# Nanobody variants against a DUF7455 domain

The target is the DUF7455 domain-containing protein from Dactylosporangium.

Target sequence: MTPMLISRPAVESVPELVGERCDSCGAAAKAVVTFGDAGDLAFCGHHAKKFGDRISATADKVIVEQGFDWR

Starting nanobody, numbered sequentially along the chain: EVQLVESGGGLVQPGGSLRLSCAASGFTISDDAVSWVRQAPGKGLEWVSYIFGNGGKINYADSVKGRFTISRDNSKNTLYLQMNSLRAEDTASYYCARLGLGYYDADVWGQGTLVTVSS

Folding the sequences together gives this model.
Amino acid sequence: MTPMLISRPAVESVPELVGERCDSCGAAAKAVVTFGDAGDLAFCGHHAKKFGDRISATADKVIVEQGFDWR
Amino acid sequence: EVQLVESGGGLVQPGGSLRLSCAASGFTISDDAVSWVRQAPGKGLEWVSYIFGNGGKINYADSVKGRFTISRDNSKNTLYLQMNSLRAEDTASYYCARLGLGYYDADVWGQGTLVTVSS
Repeated sequence: MTPMLISRPAVESVPELVGERCDSCGAAAKAVVTFGDAGDLAFCGHHAKKFGDRISATADKVIVEQGFDWR
Repeated sequence: EVQLVESGGGLVQPGGSLRLSCAASGFTISDDAVSWVRQAPGKGLEWVSYIFGNGGKINYADSVKGRFTISRDNSKNTLYLQMNSLRAEDTASYYCARLGLGYYDADVWGQGTLVTVSS
């Protein structure tokens, strides 16, 4: 199944993510990703890269720290 | 090879319970996002729940919250869905999926297991 009508994801850069921790490991998050009604997940640098292809394919929105390449 | 195999579906009366299982192979479920997604006859896919990462963060669709419980047994590399207080609208094929963090494409799908809730 492939989403056909939505350009994904919308990417916003912010100067820093304050108070966000990676939902996989607890390290400081570099990205917060919205997956529609399923809610948000926060990713550290390592996990954002690990899941980068899946985030690109499935996320509605990514809020990322300026200068971090999550893809 | 990466595989997901669901089991545990069947016919159940309204108000009843079922427990679905999803055996994973070729990857470690605690390292990834794994989820349950369902499809009612003639309808689109609806995500049900996921469990994410080593921290085990869990989310549920509002339609099942309080009735369904996702869990995993990492020693068996198996995902579960305990379904209680079943309703006719829960009738669907239930799939487990890797990286199905909602209603979008997962990279690995199981074959599905049918749950029918009917008198």

Every structure here is computed, and every verdict on binding comes from a prediction of the interface, not a measurement.

## Variant 1

How do D31Q (CDR1), Y50V (CDR2) and G102Y (CDR3) affect the starting nanobody?

Result: The variant ranks lower, so the start remains the incumbent, the best design so far. It loses a charge and trades one tyrosine for another, but neither design docks reliably, so contacts offer no explanation.

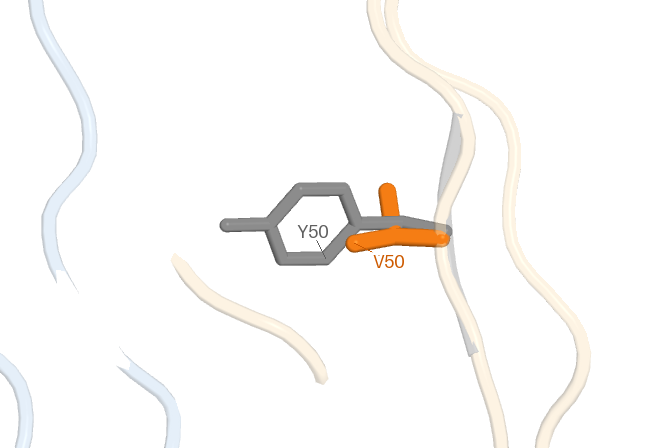
Binder change Y50V, with no target residue near enough to draw; close-ups show old side chains in gray, new in orange and target residues in blue. These views use one predicted model apiece and draw its polar contacts as dashes; the description keeps to bonds found in a majority of the models.

## Variant 2

What follows from D32S in CDR1 with L101Q, Y104L and D107N in CDR3?

Result: Predicted binding is weaker. Two negative charges and an aromatic ring are gone, and the placement on the target stays uncertain.

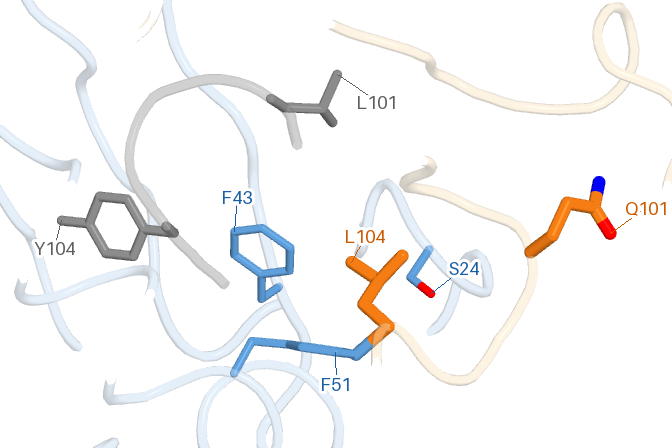
L101Q and Y104L, with target S24, F43 and F51.

## Variant 3

How does D31Y in CDR1 fare with G53N and N54Y in CDR2?

Result: It comes out behind in the prediction. Tyrosines add surface that could be buried, yet no dependable binding mode appears.

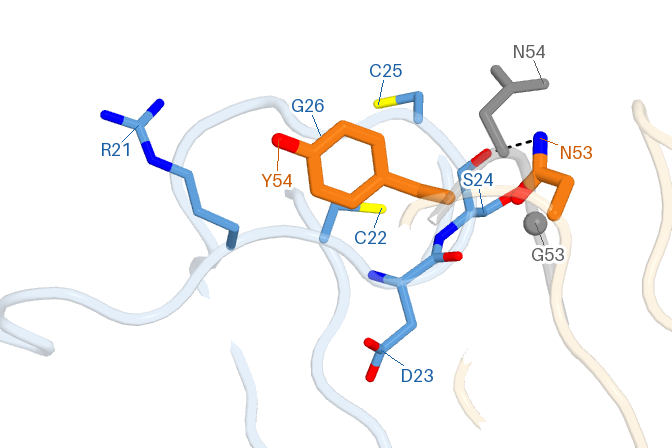
N54Y and G53N, with target R21 through G26.

## Variant 4

What about G53N and K57R in CDR2, plus L101Y and Y104T in CDR3?

Result: This scores below the incumbent. Arginine preserves the charge at 57 and CDR3's tyrosine content is rearranged, with docking still unresolved.

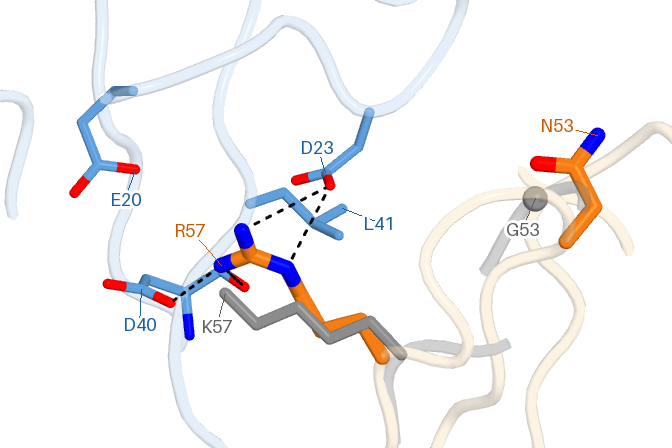
K57R and G53N, with target E20, D23, D40 and L41.

## Variant 5

Where do D31W (CDR1), F52Y and N54L (CDR2), and D105T (CDR3) leave the design?

Result: It is less likely to bind, by the model. The loops become more hydrophobic overall without finding a definite site.

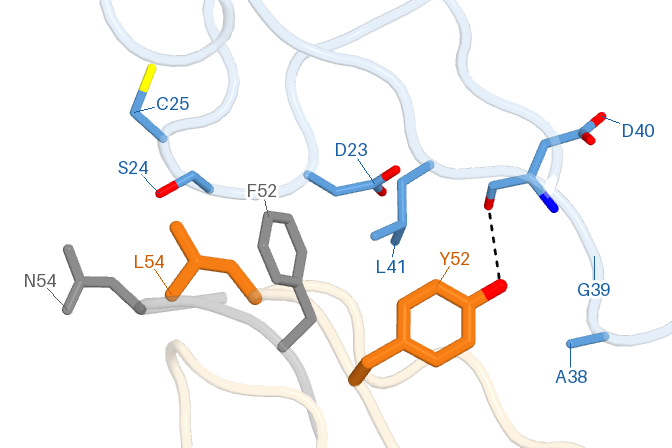
F52Y and N54L, with target D23–C25 and A38–L41.

## Variant 6

What happens with Y50M and G53R in CDR2, and Y103F and D107E in CDR3?

Result: The design ranks lower. Both tyrosine hydroxyls disappear and a bulky cation replaces glycine, but no trustworthy complex shows which matters.

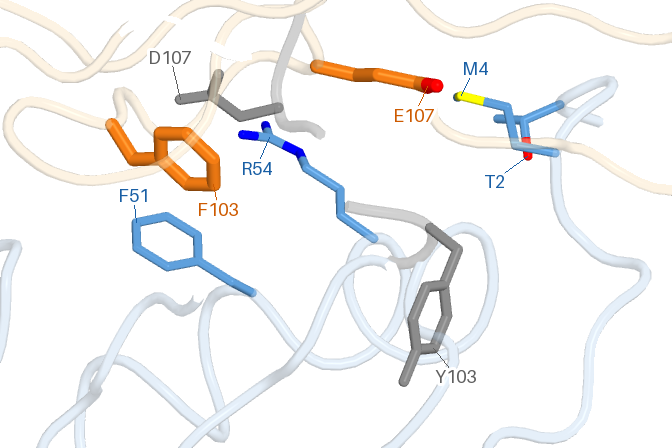
Y103F and D107E, with target T2, M4, F51 and R54.

## Variant 7

How does CDR2 respond to Y50L, F52Y and N54D?

Result: Predicted binding weakens. The loop loses a ring, adds a hydroxyl at 52 and gains a negative charge; its contacts remain unknown.

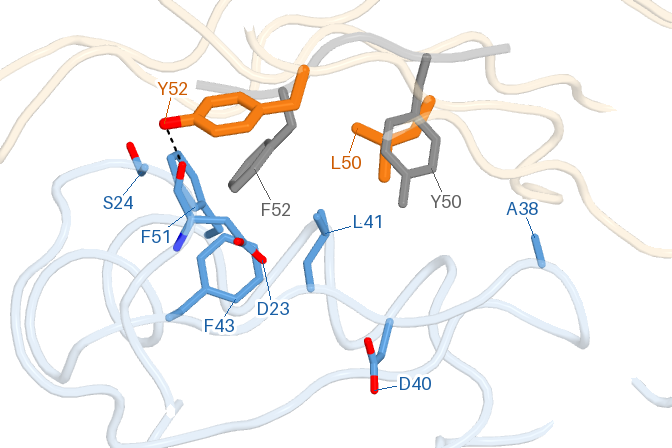
F52Y and Y50L, with target residues including D23, L41, F43 and F51.

## Variant 8

What does G53V in CDR2 do alone?

Result: It scores below the incumbent. Neither docks convincingly, but branched valine may restrict a backbone shape that glycine allows.

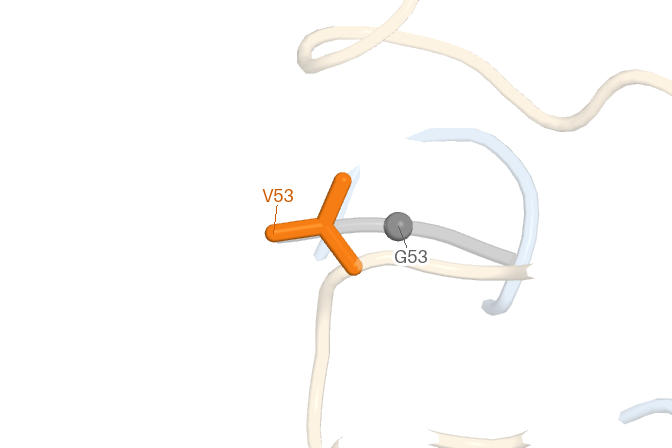
G53V, with no target residue near enough to draw.

## Variant 9

How does A33R in CDR1 combine with L99V, G102S and Y104L in CDR3?

Result: The combination comes out behind in the prediction. CDR1 gains a positive charge and binder positions 99 and 104 shrink, with no credible interface to interpret.

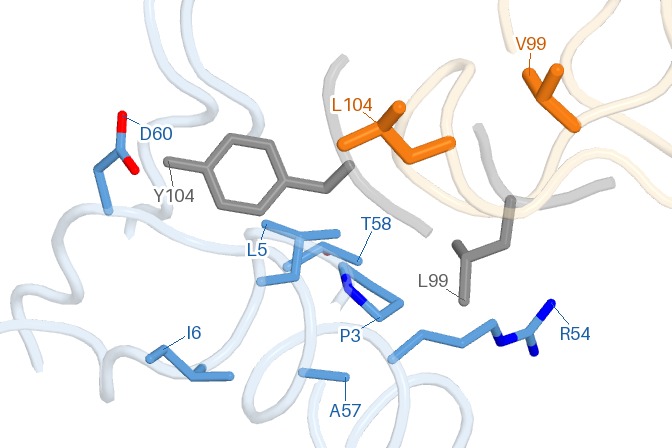
Y104L and L99V, with target residues including L5, R54, A57 and T58.

## Variant 10

What comes of Y50N in CDR2 with L99I and Y104W in CDR3?

Result: Binding is less likely, by the model. A small polar amide, a leucine isomer and a larger ring leave the placement in doubt.

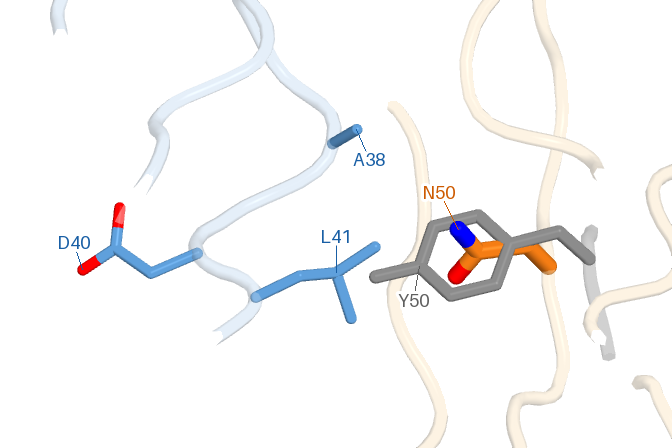
Y50N, with target A38, D40 and L41.

## Variant 11

How does CDR3 take R98W, Y104W and D105W?

Result: The variant ranks about level with the incumbent, which stays. Even this much aromatic surface yields no settled complex.

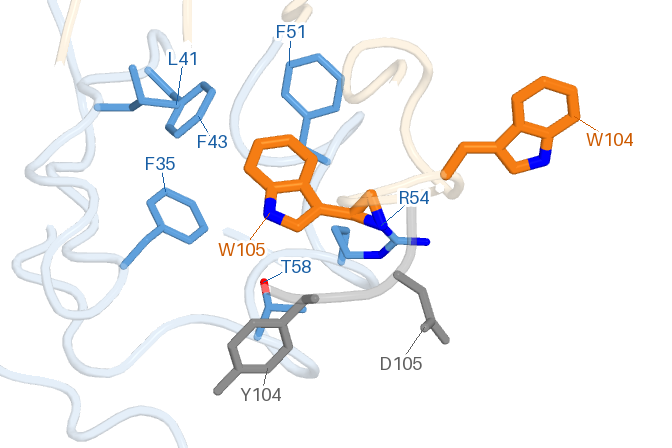
D105W and Y104W, with target residues including F35, F43, F51 and R54.

## Variant 12

What does D105Y in CDR3 do alone?

Result: Predicted binding is essentially unchanged, and the start remains the incumbent. Trading this acid for a ring leaves docking unresolved.

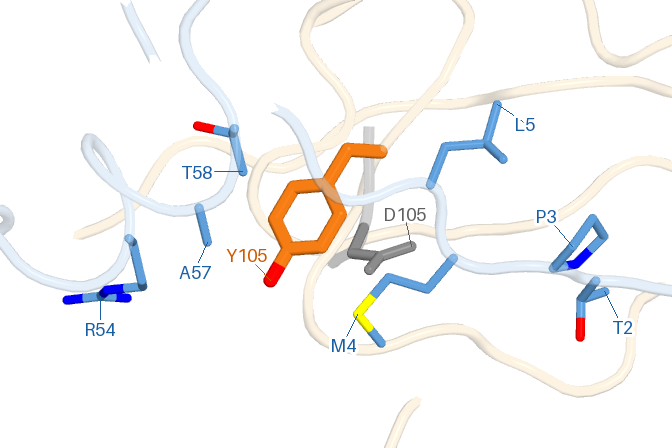
D105Y, with target T2–L5, R54, A57 and T58.

## Variant 13

What does L99F in CDR3 do alone?

Result: It ranks higher and becomes the incumbent. The nanobody now has a credible position, with its F99 nestled against target F35, on a strand, and F51 and R54, on a helix.

A flat ring can pack against other aromatics and along an arginine side chain, which plausibly anchors CDR3. Valine and isoleucine produced no such docking, although both came with other changes.

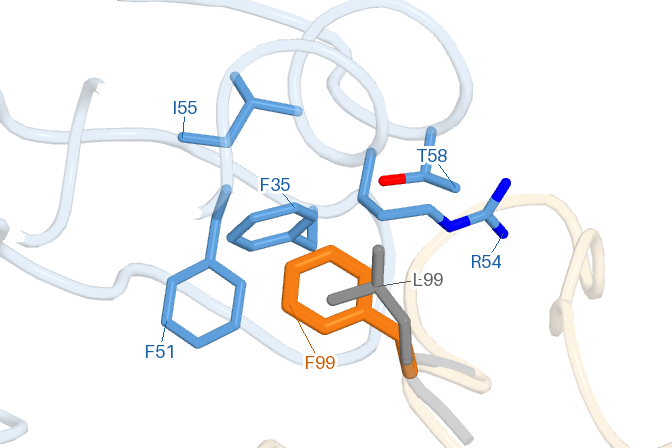
L99F, with target F35, F51, R54, I55 and T58.

## Variant 14

With F99 in place, what follows from N54Y and G55I in CDR2, plus G102S and D105E in CDR3?

Result: Predicted binding is stronger, and all four changes carry forward. Binder positions 54 and 55 keep their backbone-to-backbone hydrogen bonds with target S24. Y54 adds packing and another hydrogen bond there, while I55 lies against the target's D23–C25 loop.

Binder G102 only grazed target F35 and A38, whereas S102 hydrogen-bonds to the backbone of target T58. Binder E105, like the aspartate before it, makes only glancing contact. Binder K57 loses its hydrogen bond to the target's D40 backbone.

Fuller coverage of the loop and the serine's hydrogen bond may outweigh that loss, but no change is isolated. N54Y and G102S each appeared in a lower-ranked variant lacking F99.

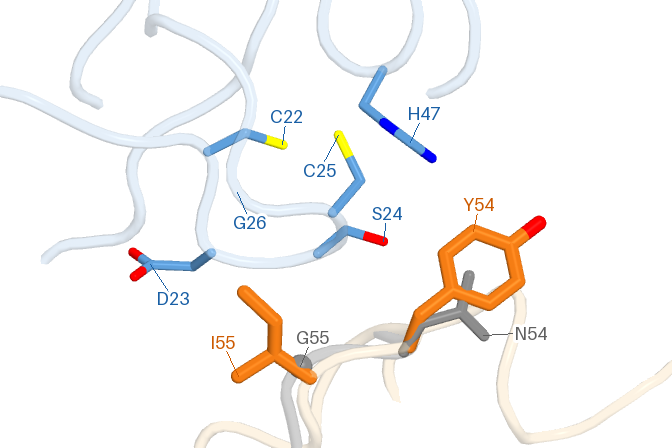
G55I and N54Y, with target C22–G26 and H47.

## Variant 15

How do Y50R and I55K in CDR2 fare with Y103I and D107F in CDR3?

Result: The variant scores far below the incumbent and is dropped. Binder F107 still touches target R54 but cannot form the salt bridge that D107 made. The nanobody also shifts, and its S102 loses the hydrogen bond to target T58.

Binder R50 keeps tyrosine's contacts with target A38 and L41 and adds a hydrogen bond to the A38 backbone. Binder K55 retains isoleucine's contacts, and position 103 has no consistent partner before or after. The broken charge pair is a plausible cause, though untested alone.

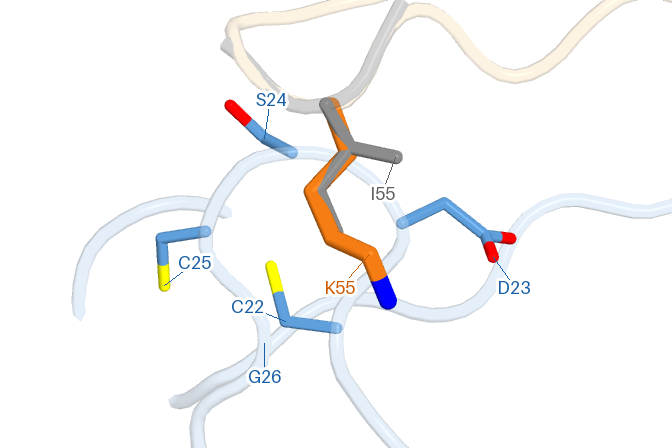
I55K, with target C22–G26.

## Variant 16

What happens with D32Q and A33L in CDR1, plus I55K in CDR2?

Result: It comes out ahead in the prediction and becomes the incumbent, although the changed residues touch little. Binder D32 lay against target F51 and formed a salt bridge with R54; Q32 merely brushes K50 and F51. Binder L33 just reaches target L41, where alanine had no lasting contact, and K55 leaves the target loop that isoleucine held.

Elsewhere, binder Y50 and K57 gain hydrogen bonds to the target backbone at A38 and D40, respectively. Binder Y54 reaches target G26, and binder R98 no longer sits near the like-charged target R54. One hydrogen bond from binder Y54 to target S24 is lost, as is that from binder S102 to target T58.

The benefit may therefore be indirect. I55K also appeared in variant 15, so it does not decide the outcome by itself.

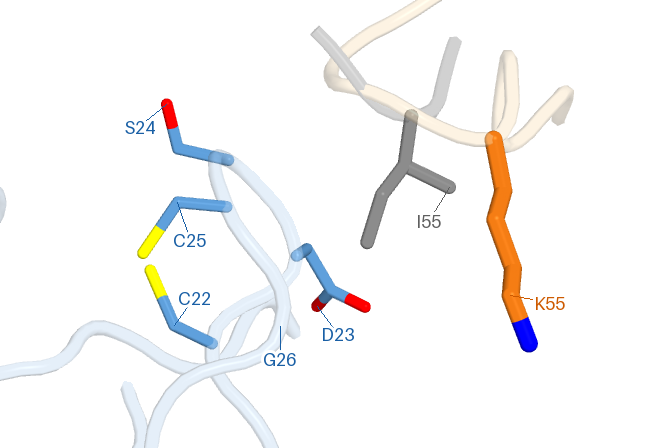
I55K, with target C22–G26.

## Variant 17

Where do D31S (CDR1), G53I and Y54F (CDR2), and Y103I (CDR3) leave the design?

Result: Predicted binding is far weaker, and the model can no longer place the nanobody reliably. In the incumbent, binder D31 has a backbone hydrogen bond with target K50, G53 skims target D23 and S24, and Y54 covers target D23–G26. Binder Y103 rests against target R8, T58 and D60, hydrogen-bonding to D60.

Isoleucine lacks that tyrosine's ring and hydroxyl, and at 53 it may strain the loop, as valine may have done. The four effects cannot be separated.

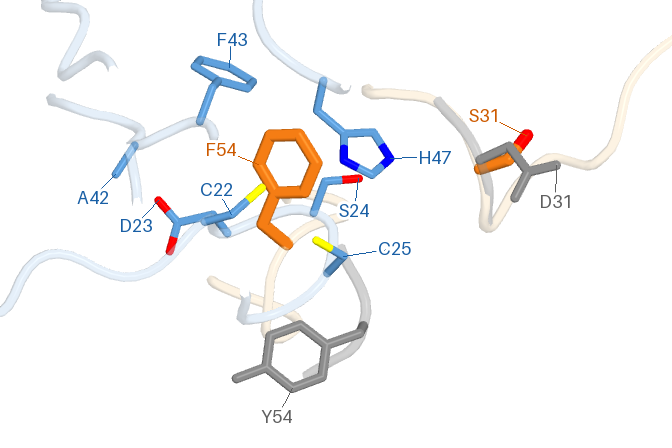
Y54F and D31S, with target C22–C25, A42, F43 and H47.

## The final design

Variant 16 is the overall best, carrying D32Q, A33L, N54Y, G55K, L99F, G102S and D105E. It ranks far above the start, with moderate confidence in its predicted interface.

Final sequence: EVQLVESGGGLVQPGGSLRLSCAASGFTISDQLVSWVRQAPGKGLEWVSYIFGYKGKINYADSVKGRFTISRDNSKNTLYLQMNSLRAEDTASYYCARFGLSYYEADVWGQGTLVTVSS

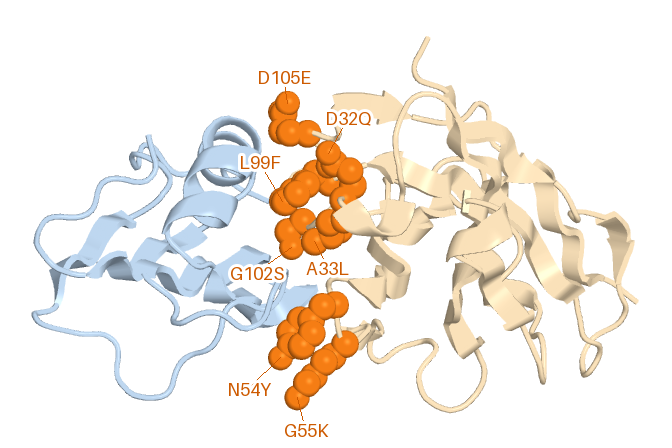
The final complex, with the target pale blue, the binder pale orange and side chains differing from the start as orange spheres.

## What this target wants from a binder

The predictions most clearly favor phenylalanine at binder position 99, against target F35, F51 and R54. This is the only improvement traced to a single change.

Around it, the favored CDR3 has hydrophobic L101 on target F35 and A38, and small, polar S102 hydrogen-bonding to the F35 backbone. Binder Y103 supplies a ring and hydrogen bond at target D60, and acidic D107 pairs with target R54.

In CDR2, the predictions favor aromatics: Y50 on target A38 and L41, F52 among target L41, F43 and F51, and Y54 along the target's D23–G26 loop. Positively charged binder K57 pairs with target D23. Binder N59 hydrogen-bonds to the target's A38 backbone, and framework W47 covers target D37 and A38.

The predictions disfavor replacing binder G53: every variant that does so ranks lower, including valine alone. Replacing binder Y50, F52, Y103 or D107 also accompanies lower ranks, though only in combinations. Aromatic bulk alone is not enough; the model rewards a ring that meets the target's own aromatic patch.